# Designing a minibinder against regulatory protein ArsR

This site on regulatory protein ArsR asks a binder to cover oily side chains while satisfying the polar groups around them. A helix displaying methionine, phenylalanine and isoleucine lies beside a short strand, whose backbone offers hydrogen bonds, and among loops bearing amides and acids. The starting binder, 85 residues long, meets this surface mainly with its first helix and its sheet.

Target sequence: MTIIPSKTFIFCYDPYFSPKQMSAEFKEAIHGKKYLQPENVMMANDLAVIHRIISKARLKVFACIKEKKPANVHQLAHLLHRDYTNVWRDCQVLANCGIIELKEKGNETQPILLYEQIVLDFPSRERNLPGSGVIERVQA

Starting binder: MKKILKVVVFDESEKDKEEALEFLESVLEKEGVVAMQRLQTEKGVLWAVNTEKGNKFAFTARKKIAFAVDDFSLSEVKKELKKLL

This is the structural model for those sequences.
Amino acid sequence: MTIIPSKTFIFCYDPYFSPKQMSAEFKEAIHGKKYLQPENVMMANDLAVIHRIISKARLKVFACIKEKKPANVHQLAHLLHRDYTNVWRDCQVLANCGIIELKEKGNETQPILLYEQIVLDFPSRERNLPGSGVIERVQA
Amino acid sequence: MKKILKVVVFDESEKDKEEALEFLESVLEKEGVVAMQRLQTEKGVLWAVNTEKGNKFAFTARKKIAFAVDDFSLSEVKKELKKLL
């Protein structure tokens, strides 16, 4: 089995992901079952969550940090030719989902990439495959 | 901007495990879930959940089960969990 490099962050859109699945997995975990969990995956059942995080502006922030490795958010905003407050907000969105880290150094904050790539994964579900079993339709 | 981090701590006893599961299920029922991450930390797996109501929960299932409630960054949650575990 090929292990995905730790430098890739994956947004996985699965409209069938449910709280029941999560609760069942947590119940097993509190009773001692160990999960091998890739920290580079966000599983979402709502595309709006993914779009809210990886906007055009935020992808440019990610790209600039990757290429220029700015020393702080002020320098990043200068490189992007953007308002500091808006760039700061973009950095916080990326940090909240674990794509970057905001490292405090005295009066400065340095944005640090935790990943080199972002991937959007759309799992395929084939509704017409014979013998594959029943795949429930999302419409209900 | 002041954030409130509410932490509920459960031990490994079977009673506490059952209470922790009931607490989680109650939160998930009330909030709805739209996204989830599982992150490996030095103390165990950190589960981070985004909800339909716009809140973010983080919790762990190791020697102590802790829930953090409110809109926090993963960095803030990891820092608080480091104090507990």
């Amino acid at each position: 089995m090929t292990i995905i490099p730790s430098k890739t962050f994956i947004f996985c859109y699965d409209p069938y992901f449910s709280p029941k699945q999560m609760s069942a997995e947590f119940k097993e975990a509190i009773h001692g079952k160990k999960y091998l969990q890739p920290e580079n995956v966000m599983m979402a059942n709502d595309l709006a969550v993914i779009h809210r995080i990886i906007s055009k502006a935020r992808l440019k922030v990610f790209a600039c940090i990757k290429e220029k490795k700015p020393a702080n958010v002020h320098q990043l905003a200068h490189l992007l030719h953007r308002d500091y407050t808006n760039v700061w907000r973009d950095c916080q969105v990326l940090a909240n989902c674990g794509i970057i880290e905001l490292k405090e150094k005295g009066n400065e904050t340095q944005p640090i990439l935790l990943y080199e790539q972002i991937v959007l994964d759309f799992p395929s579900r084939e509704r017409n495959l014979p013998g594959s079993g029943v795949i429930e339709r999302v419409q209900a | 901007m002041k954030k409130i981090l509410k932490v509920v701590v459960f031990d490994e006893s079977e009673k506490d495990k059952e209470e922790a599961l009931e607490f989680l299920e109650s939160v998930l029922e009330k909030e709805g879930v739209v996204a989830m991450q599982r992150l490996q930390t030095e103390k165990g797996v950190l589960w981070a959940v985004n909800t339909e109501k716009g809140n973010k929960f983080a919790f762990t299932a190791r020697k102590k089960i802790a829930f953090a409630v409110d809109d926090f960054s993963l960095s803030e949650v990891k820092k608080e969990l480091k104090k507990l575990l």

All structures and binding changes described here are a computer model's predictions, not experimental observations. Each trial mutates the incumbent, the best design so far, and is compared with it. Mutations are always in the binder, and target residues are identified as such.

1. V33→I + W47→M. The loop residue V33 touches target F17 and P19 and hydrogen-bonds through its backbone to target N45, while W47, in the third strand, lies against target M22, E25 and F26. The pair is predicted to be damaging and is dropped. The model cannot place the mutant reliably. Losing the broad indole ring may leave the target helix poorly covered, but the bulkier isoleucine could also be responsible.

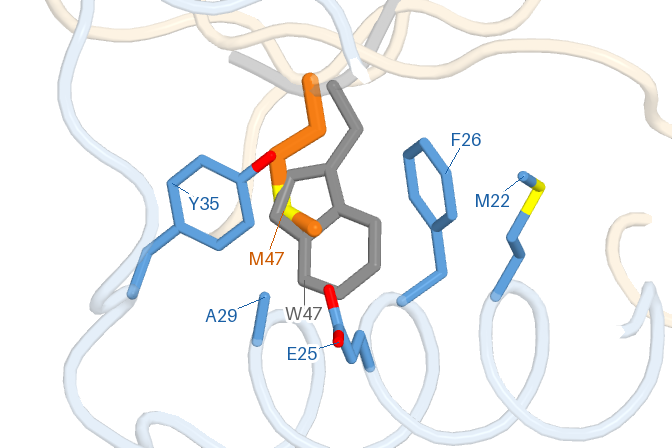
W47→M near target M22, E25 and F26, with the old side chain in gray, the new one in orange and target residues in blue. These views use one predicted model apiece and draw its polar contacts as dashes; the text counts only contacts that most of the models share.

2. L24→K + Q37→D. L24, in the first helix, touches target F26; binder Q37, in the second strand, touches target M42 and C97 and hydrogen-bonds to the latter's backbone. The result is a large predicted loss, and the starting design stays. No dependable bound arrangement emerges. Both mutations put charge beside nonpolar groups, and aspartate cannot donate a side-chain hydrogen bond, so either may be costly.

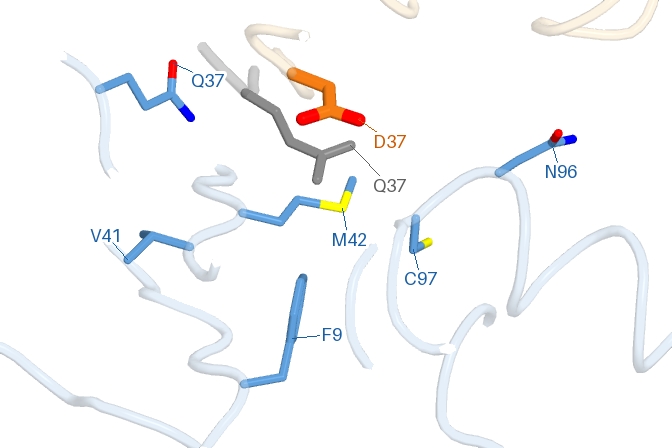
Binder Q37→D near target M42, N96 and C97.

3. M36→Q + Q40→R. M36 rests against target F17 and M22 and pairs its backbone with target M43, whereas the loop residue Q40 only grazes target E39. A predicted gain makes this the incumbent. Q36 preserves the methionine's contacts, and R40 forms a salt bridge with target E39, although binder F59 loses touch with target M22. The new charge pair is a plausible cause, but neither mutation is tested alone.

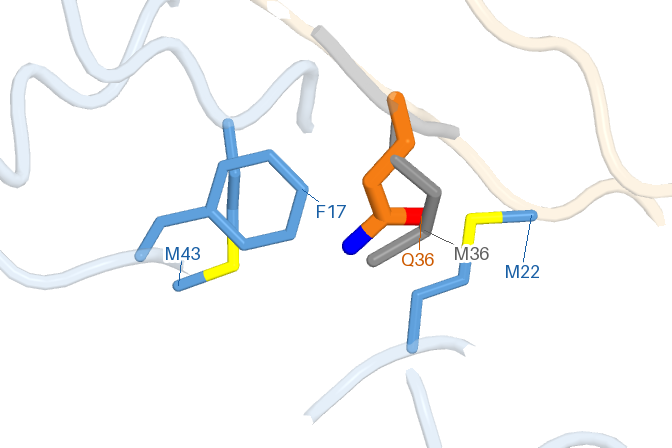
M36→Q beside target F17, M22 and M43.

4. V34→L + Q37→N. V34, in the second strand, pairs its backbone with target N45 and touches target V49; binder Q37 still reaches target M42 and C97. These mutations are predicted to be advantageous, and both are carried forward. L34 keeps its predecessor's contacts and adds target D46. N37 retains target M42 and the hydrogen bond to the target C97 backbone, and binder F57 now meets target N96. A longer hydrophobe and a shorter amide may together fit this strand more snugly.

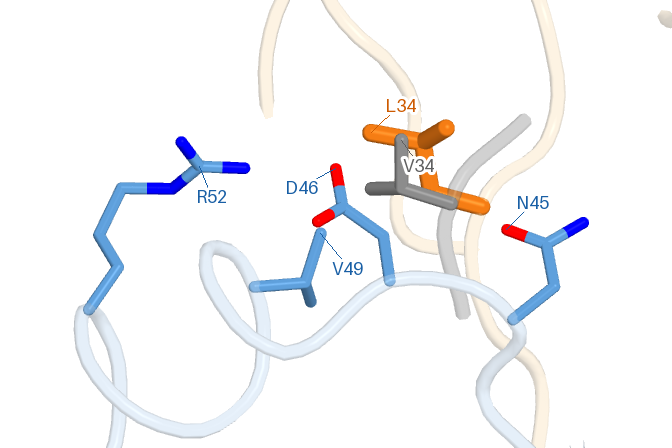
V34→L near target N45, D46 and V49.

5. E25→H + V33→A. In the incumbent, binder E25 in the first helix has no lasting partner, and V33 only brushes target P19 and N45. The model returns a predicted gain, and both mutations stay. H25 lies against target P19, K20 and S23, hydrogen-bonding to the serine, while A33 meets target M22. Binder L28 and E29 also reach target P19. The ring and the smaller loop residue may jointly let the two helices settle together.

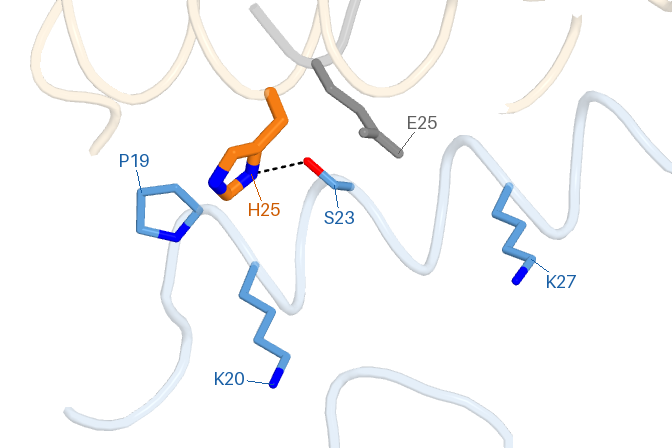
Binder E25→H near target P19, K20 and S23.

6. A35→S + N50→V. A35, in the second strand, sits against target M42 and A44; N50, in the third, lightly contacts target M42, V49, R52, I53 and C97. A large predicted loss rules the pair out. S35 keeps the same neighbours, V50 touches target V49, and the backbone hydrogen bond from binder T51 to target R52 disappears. Burying a hydroxyl among nonpolar groups could be expensive, though the valine may share the blame.

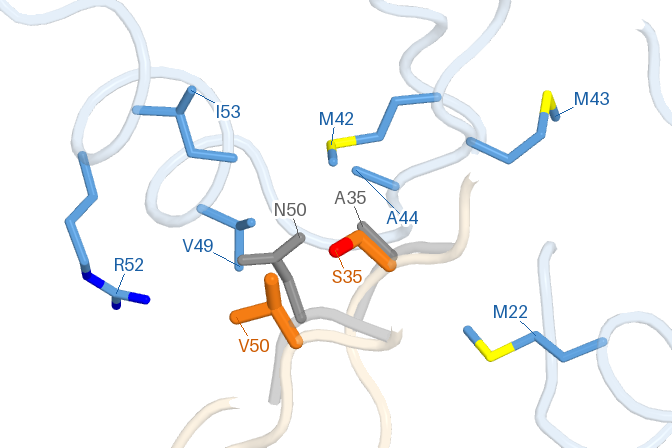
A35→S + N50→V near target M42, A44, V49 and R52.

7. S73→P + S75→K. The loop residue S73 skims target Q92 and N96, and S75, in the second helix, makes no consistent contact. Together they give a predicted loss and are discarded. K75 forms a salt bridge with target E104, but P73 only skims target Q92, and binder H25 and L28 lose target P19. A peripheral charge pair apparently cannot offset the disturbance elsewhere.

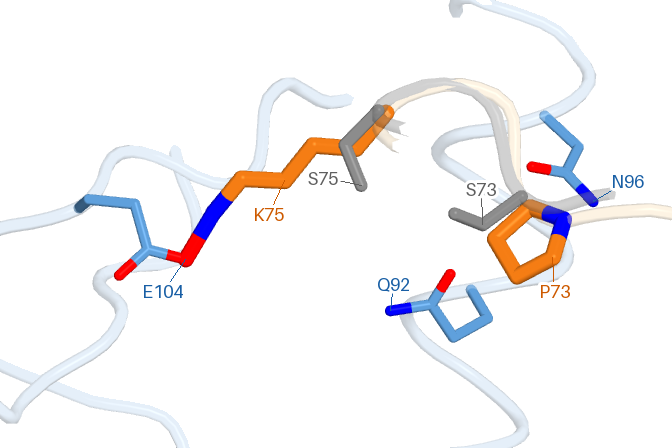
S73→P + S75→K near target Q92, N96 and E104.

8. L21→V. From the first helix, L21 spans target F26, K27 and I30. This mutation is predicted to be damaging, so leucine remains. Valine reaches only target K27, and binder L28 also loses target F26. The shorter side chain probably leaves the hydrophobic patch underfilled, and its β-branching is less suited to a helix.

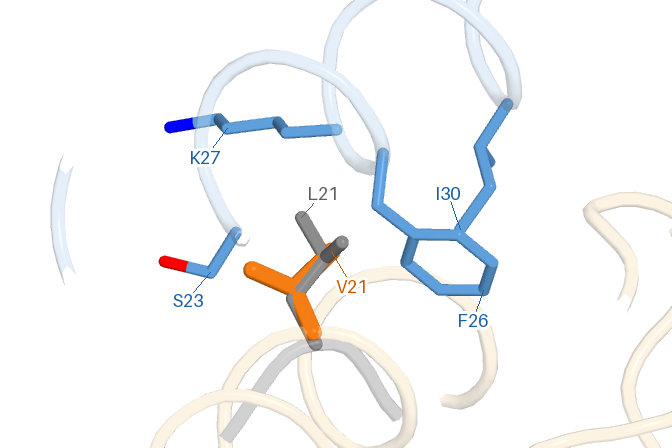
L21→V facing target F26, K27 and I30.

9. K17→R + T60→V. K17, in the first helix, lies along target I30 and H31; T60, in the fourth strand, touches target F26 and I30. The outcome is a predicted loss, and neither is kept. R17 gives up target H31, while V60 adds target A29. The lost histidine contact might matter, but this pairing cannot separate the two effects.

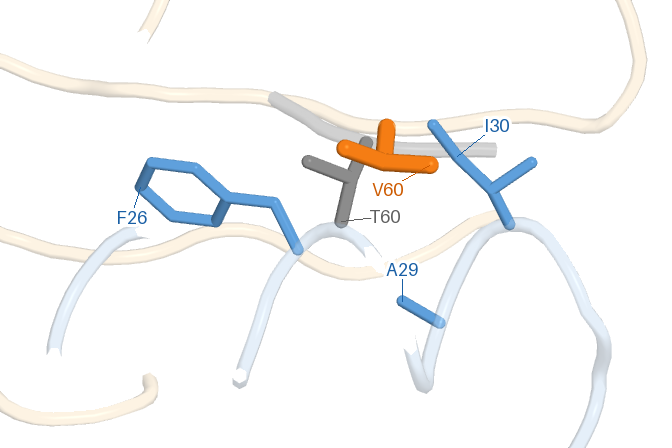
T60→V near target F26, A29 and I30.

10. A35→G. The methyl group of A35 nestles against target M42 and A44. Its removal is predicted to be severely damaging, and alanine stays. The model finds no convincing docking arrangement. Glycine probably leaves a gap and loosens the strand that pairs with the target. With the serine result, this suggests a need for a small nonpolar side chain.

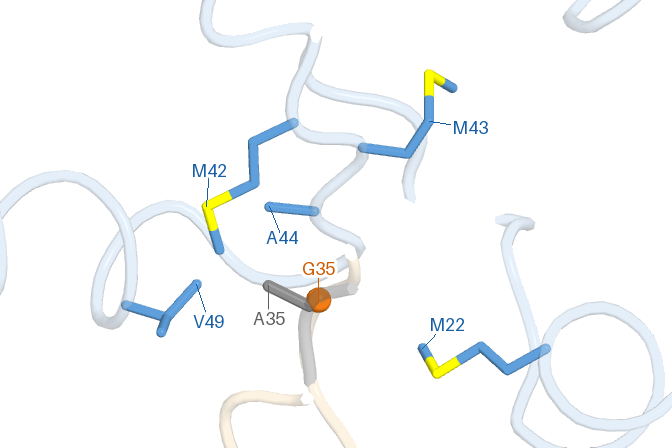
A35→G near target M42, M43 and A44.

11. L24→F + F72→Y. L24 touches target F26, and the loop residue F72 has only glancing contact with target N96. The pair brings a large predicted loss and is set aside. F24 still meets target F26, but Y72 has no regular partner. Binder F10, K17 and L28 lose target I30, H31 and F26, respectively. Despite some new contacts elsewhere, the larger ring may be displacing the first helix.

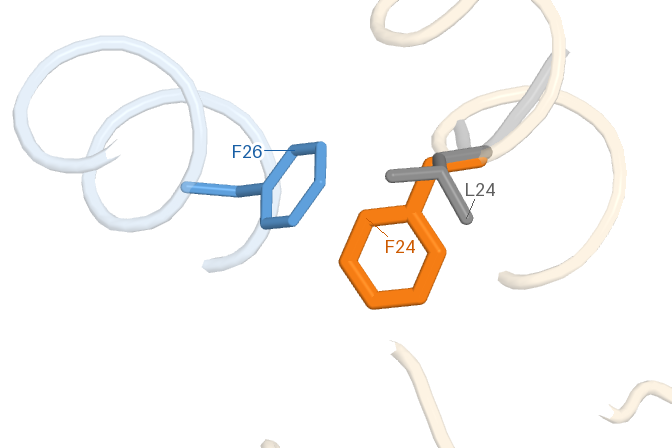
L24→F beside target F26.

12. L24→F. Here the leucine facing target F26 is changed alone. A predicted loss follows, milder than with F72→Y, and the incumbent stands. The same contacts of binder F10, K17 and L28 vanish, which ties that rearrangement to F24 and suggests that Y72 adds its own penalty. Leucine seems to be a better size for this space.

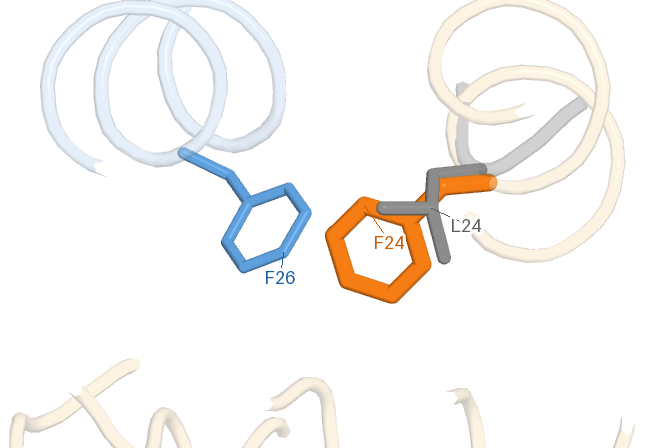
L24→F alone, next to target F26.

13. V69→E. V69 sits in a loop and has no persistent contact with the target. The mutation is predicted to be advantageous and joins the incumbent. E69 has no persistent partner either, so the contacts do not explain the result. An effect on the binder's own loop or surface charge is possible.

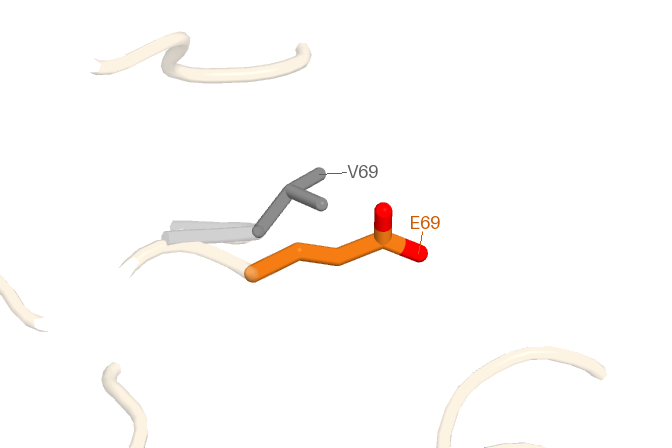
V69→E, with no target residue close enough to be drawn.

14. A35→G. The alanine against target M42 and A44 is now mutated in the design carrying E69. The predicted loss is large, and the mutation is rejected. As in trial 10, the binder cannot be placed with confidence, reinforcing the inference that this methyl group helps seat the strand.

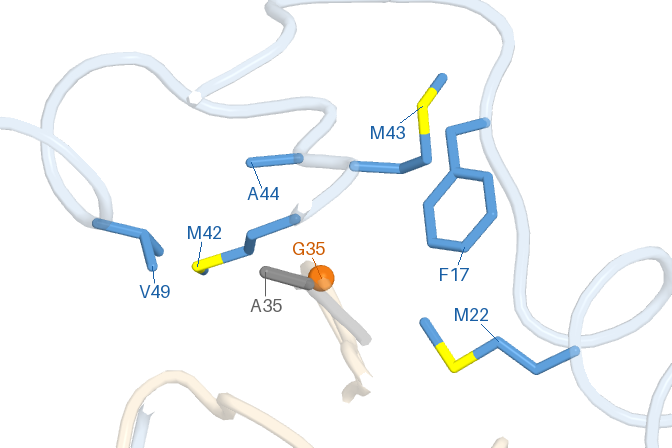
A35→G near target M42, A44 and V49.

15. S73→P. S73, just before the second helix, lightly touches target Q92 and N96. On its own, proline is predicted to be severely damaging, and serine stays. P73 keeps both faint contacts, so these offer no explanation. Proline restricts the backbone and removes both an amide hydrogen and the hydroxyl, which may upset the turn into the helix, here and in trial 7.

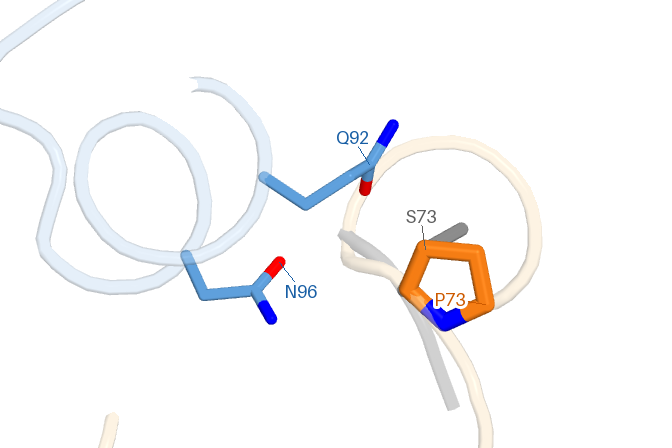
S73→P near target Q92 and N96.

16. F57→Y + T60→V. Both lie in the fourth strand, F57 against target N96 and T60 against target F26 and I30. This combination yields a large predicted loss and is not adopted. Y57 hydrogen-bonds to target N96, including its backbone, and V60 adds target A29. However, binder L28 loses target P19, Q36 loses target F26, and R38 loses its salt bridge to target E39. The new bonds may come at the price of shifting the binder.

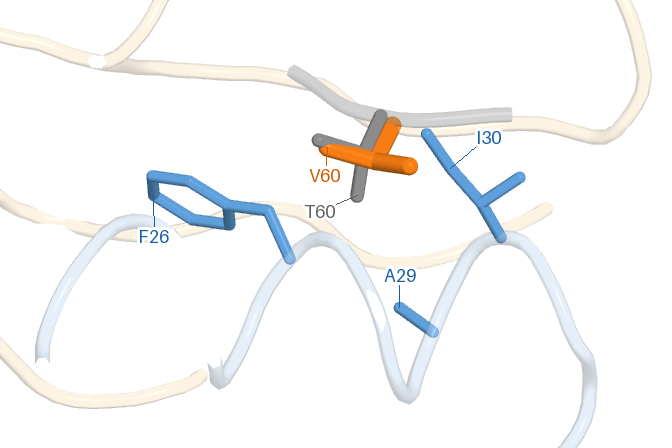
T60→V, from the pair with F57→Y, near target F26, A29 and I30.

17. L21→V + R38→T. L21 covers target F26, K27 and I30; R38, in the second strand, forms a salt bridge with target E39 and hydrogen-bonds to the target Q37 backbone. A large predicted loss leaves the incumbent in place. V21 touches only target S23 and K27, while T38 keeps the hydrogen bond but loses target E39. L21→V alone cost less in an earlier incumbent, so removing the charge pair probably adds to the damage.

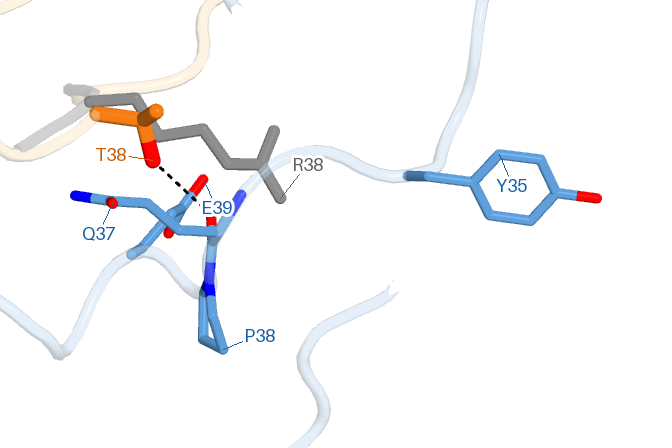
R38→T near target Q37, P38 and E39.

18. T60→V. The threonine against target F26 and I30 is replaced by itself. The result is a predicted loss, so T60 is retained. V60 keeps both contacts and adds target A29, as does binder W47, so the contacts do not account for the decline. The two side chains are similar in shape, which points to a possible role for the hydroxyl. This mutation could explain the result of trial 9, while the larger loss in trial 16 suggests an additional cost from Y57.

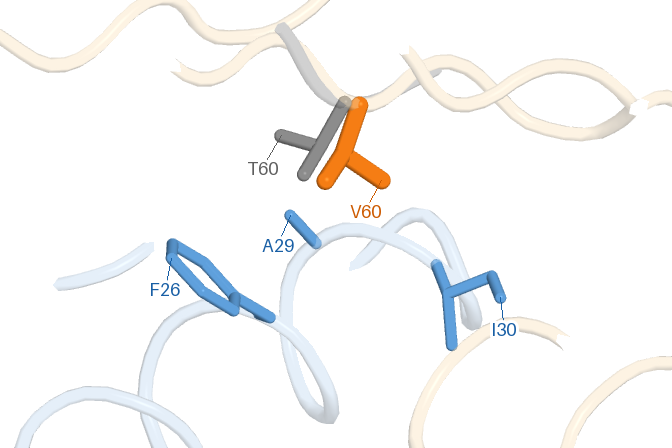
T60→V alone, near target F26, A29 and I30.

The best design overall is the incumbent from trial 13, carrying E25→H + V33→A + V34→L + M36→Q + Q37→N + Q40→R + V69→E. It shows a large predicted gain over the start, and its interface is modelled with confidence.

Final binder: MKKILKVVVFDESEKDKEEALEFLHSVLEKEGALAQNRLRTEKGVLWAVNTEKGNKFAFTARKKIAFAEDDFSLSEVKKELKKLL

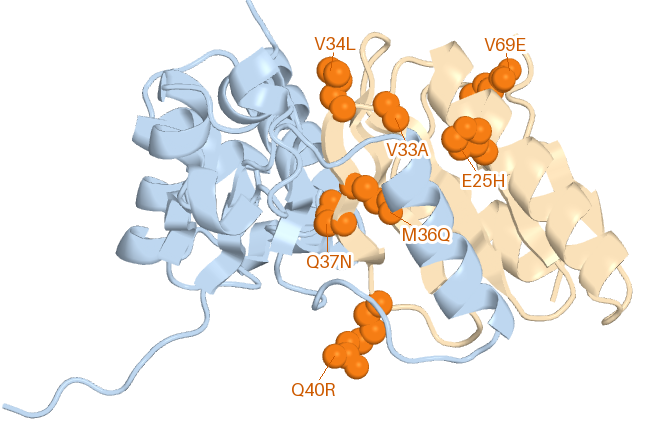
The whole final complex, with the target in pale blue, the binder in pale orange and side chains that differ from the start as orange spheres.

The predictions favor a binder that pairs its second strand with the target backbone, through binder positions 34 and 36 to target N45 and M43, with alanine at 35 against target M42 and A44. Over the patch around target F26 and I30, they favor leucines at binder 21 and 24 and threonine at 60. Tryptophan at binder 47 also covers target F26, though it was only changed in a pair.

Around this core, the favored design has arginines at binder 38 and 40 for target E39, an amide at 37 for the target C97 backbone, and histidine at 25 for target P19 and S23. These, like binder A33, L34 and Q36, draw their support from paired mutations, while binder E69 helps without an evident contact.

The predictions argue against glycine at binder 35, valine at 21 or 60, phenylalanine at 24 and proline at 73. Less directly, they disfavor serine at 35, tyrosine at 57 or 72, and charge at 24 or 37. An added contact is not enough: several mutants gain a salt bridge, hydrogen bond or hydrophobic neighbour and are still predicted to bind less well.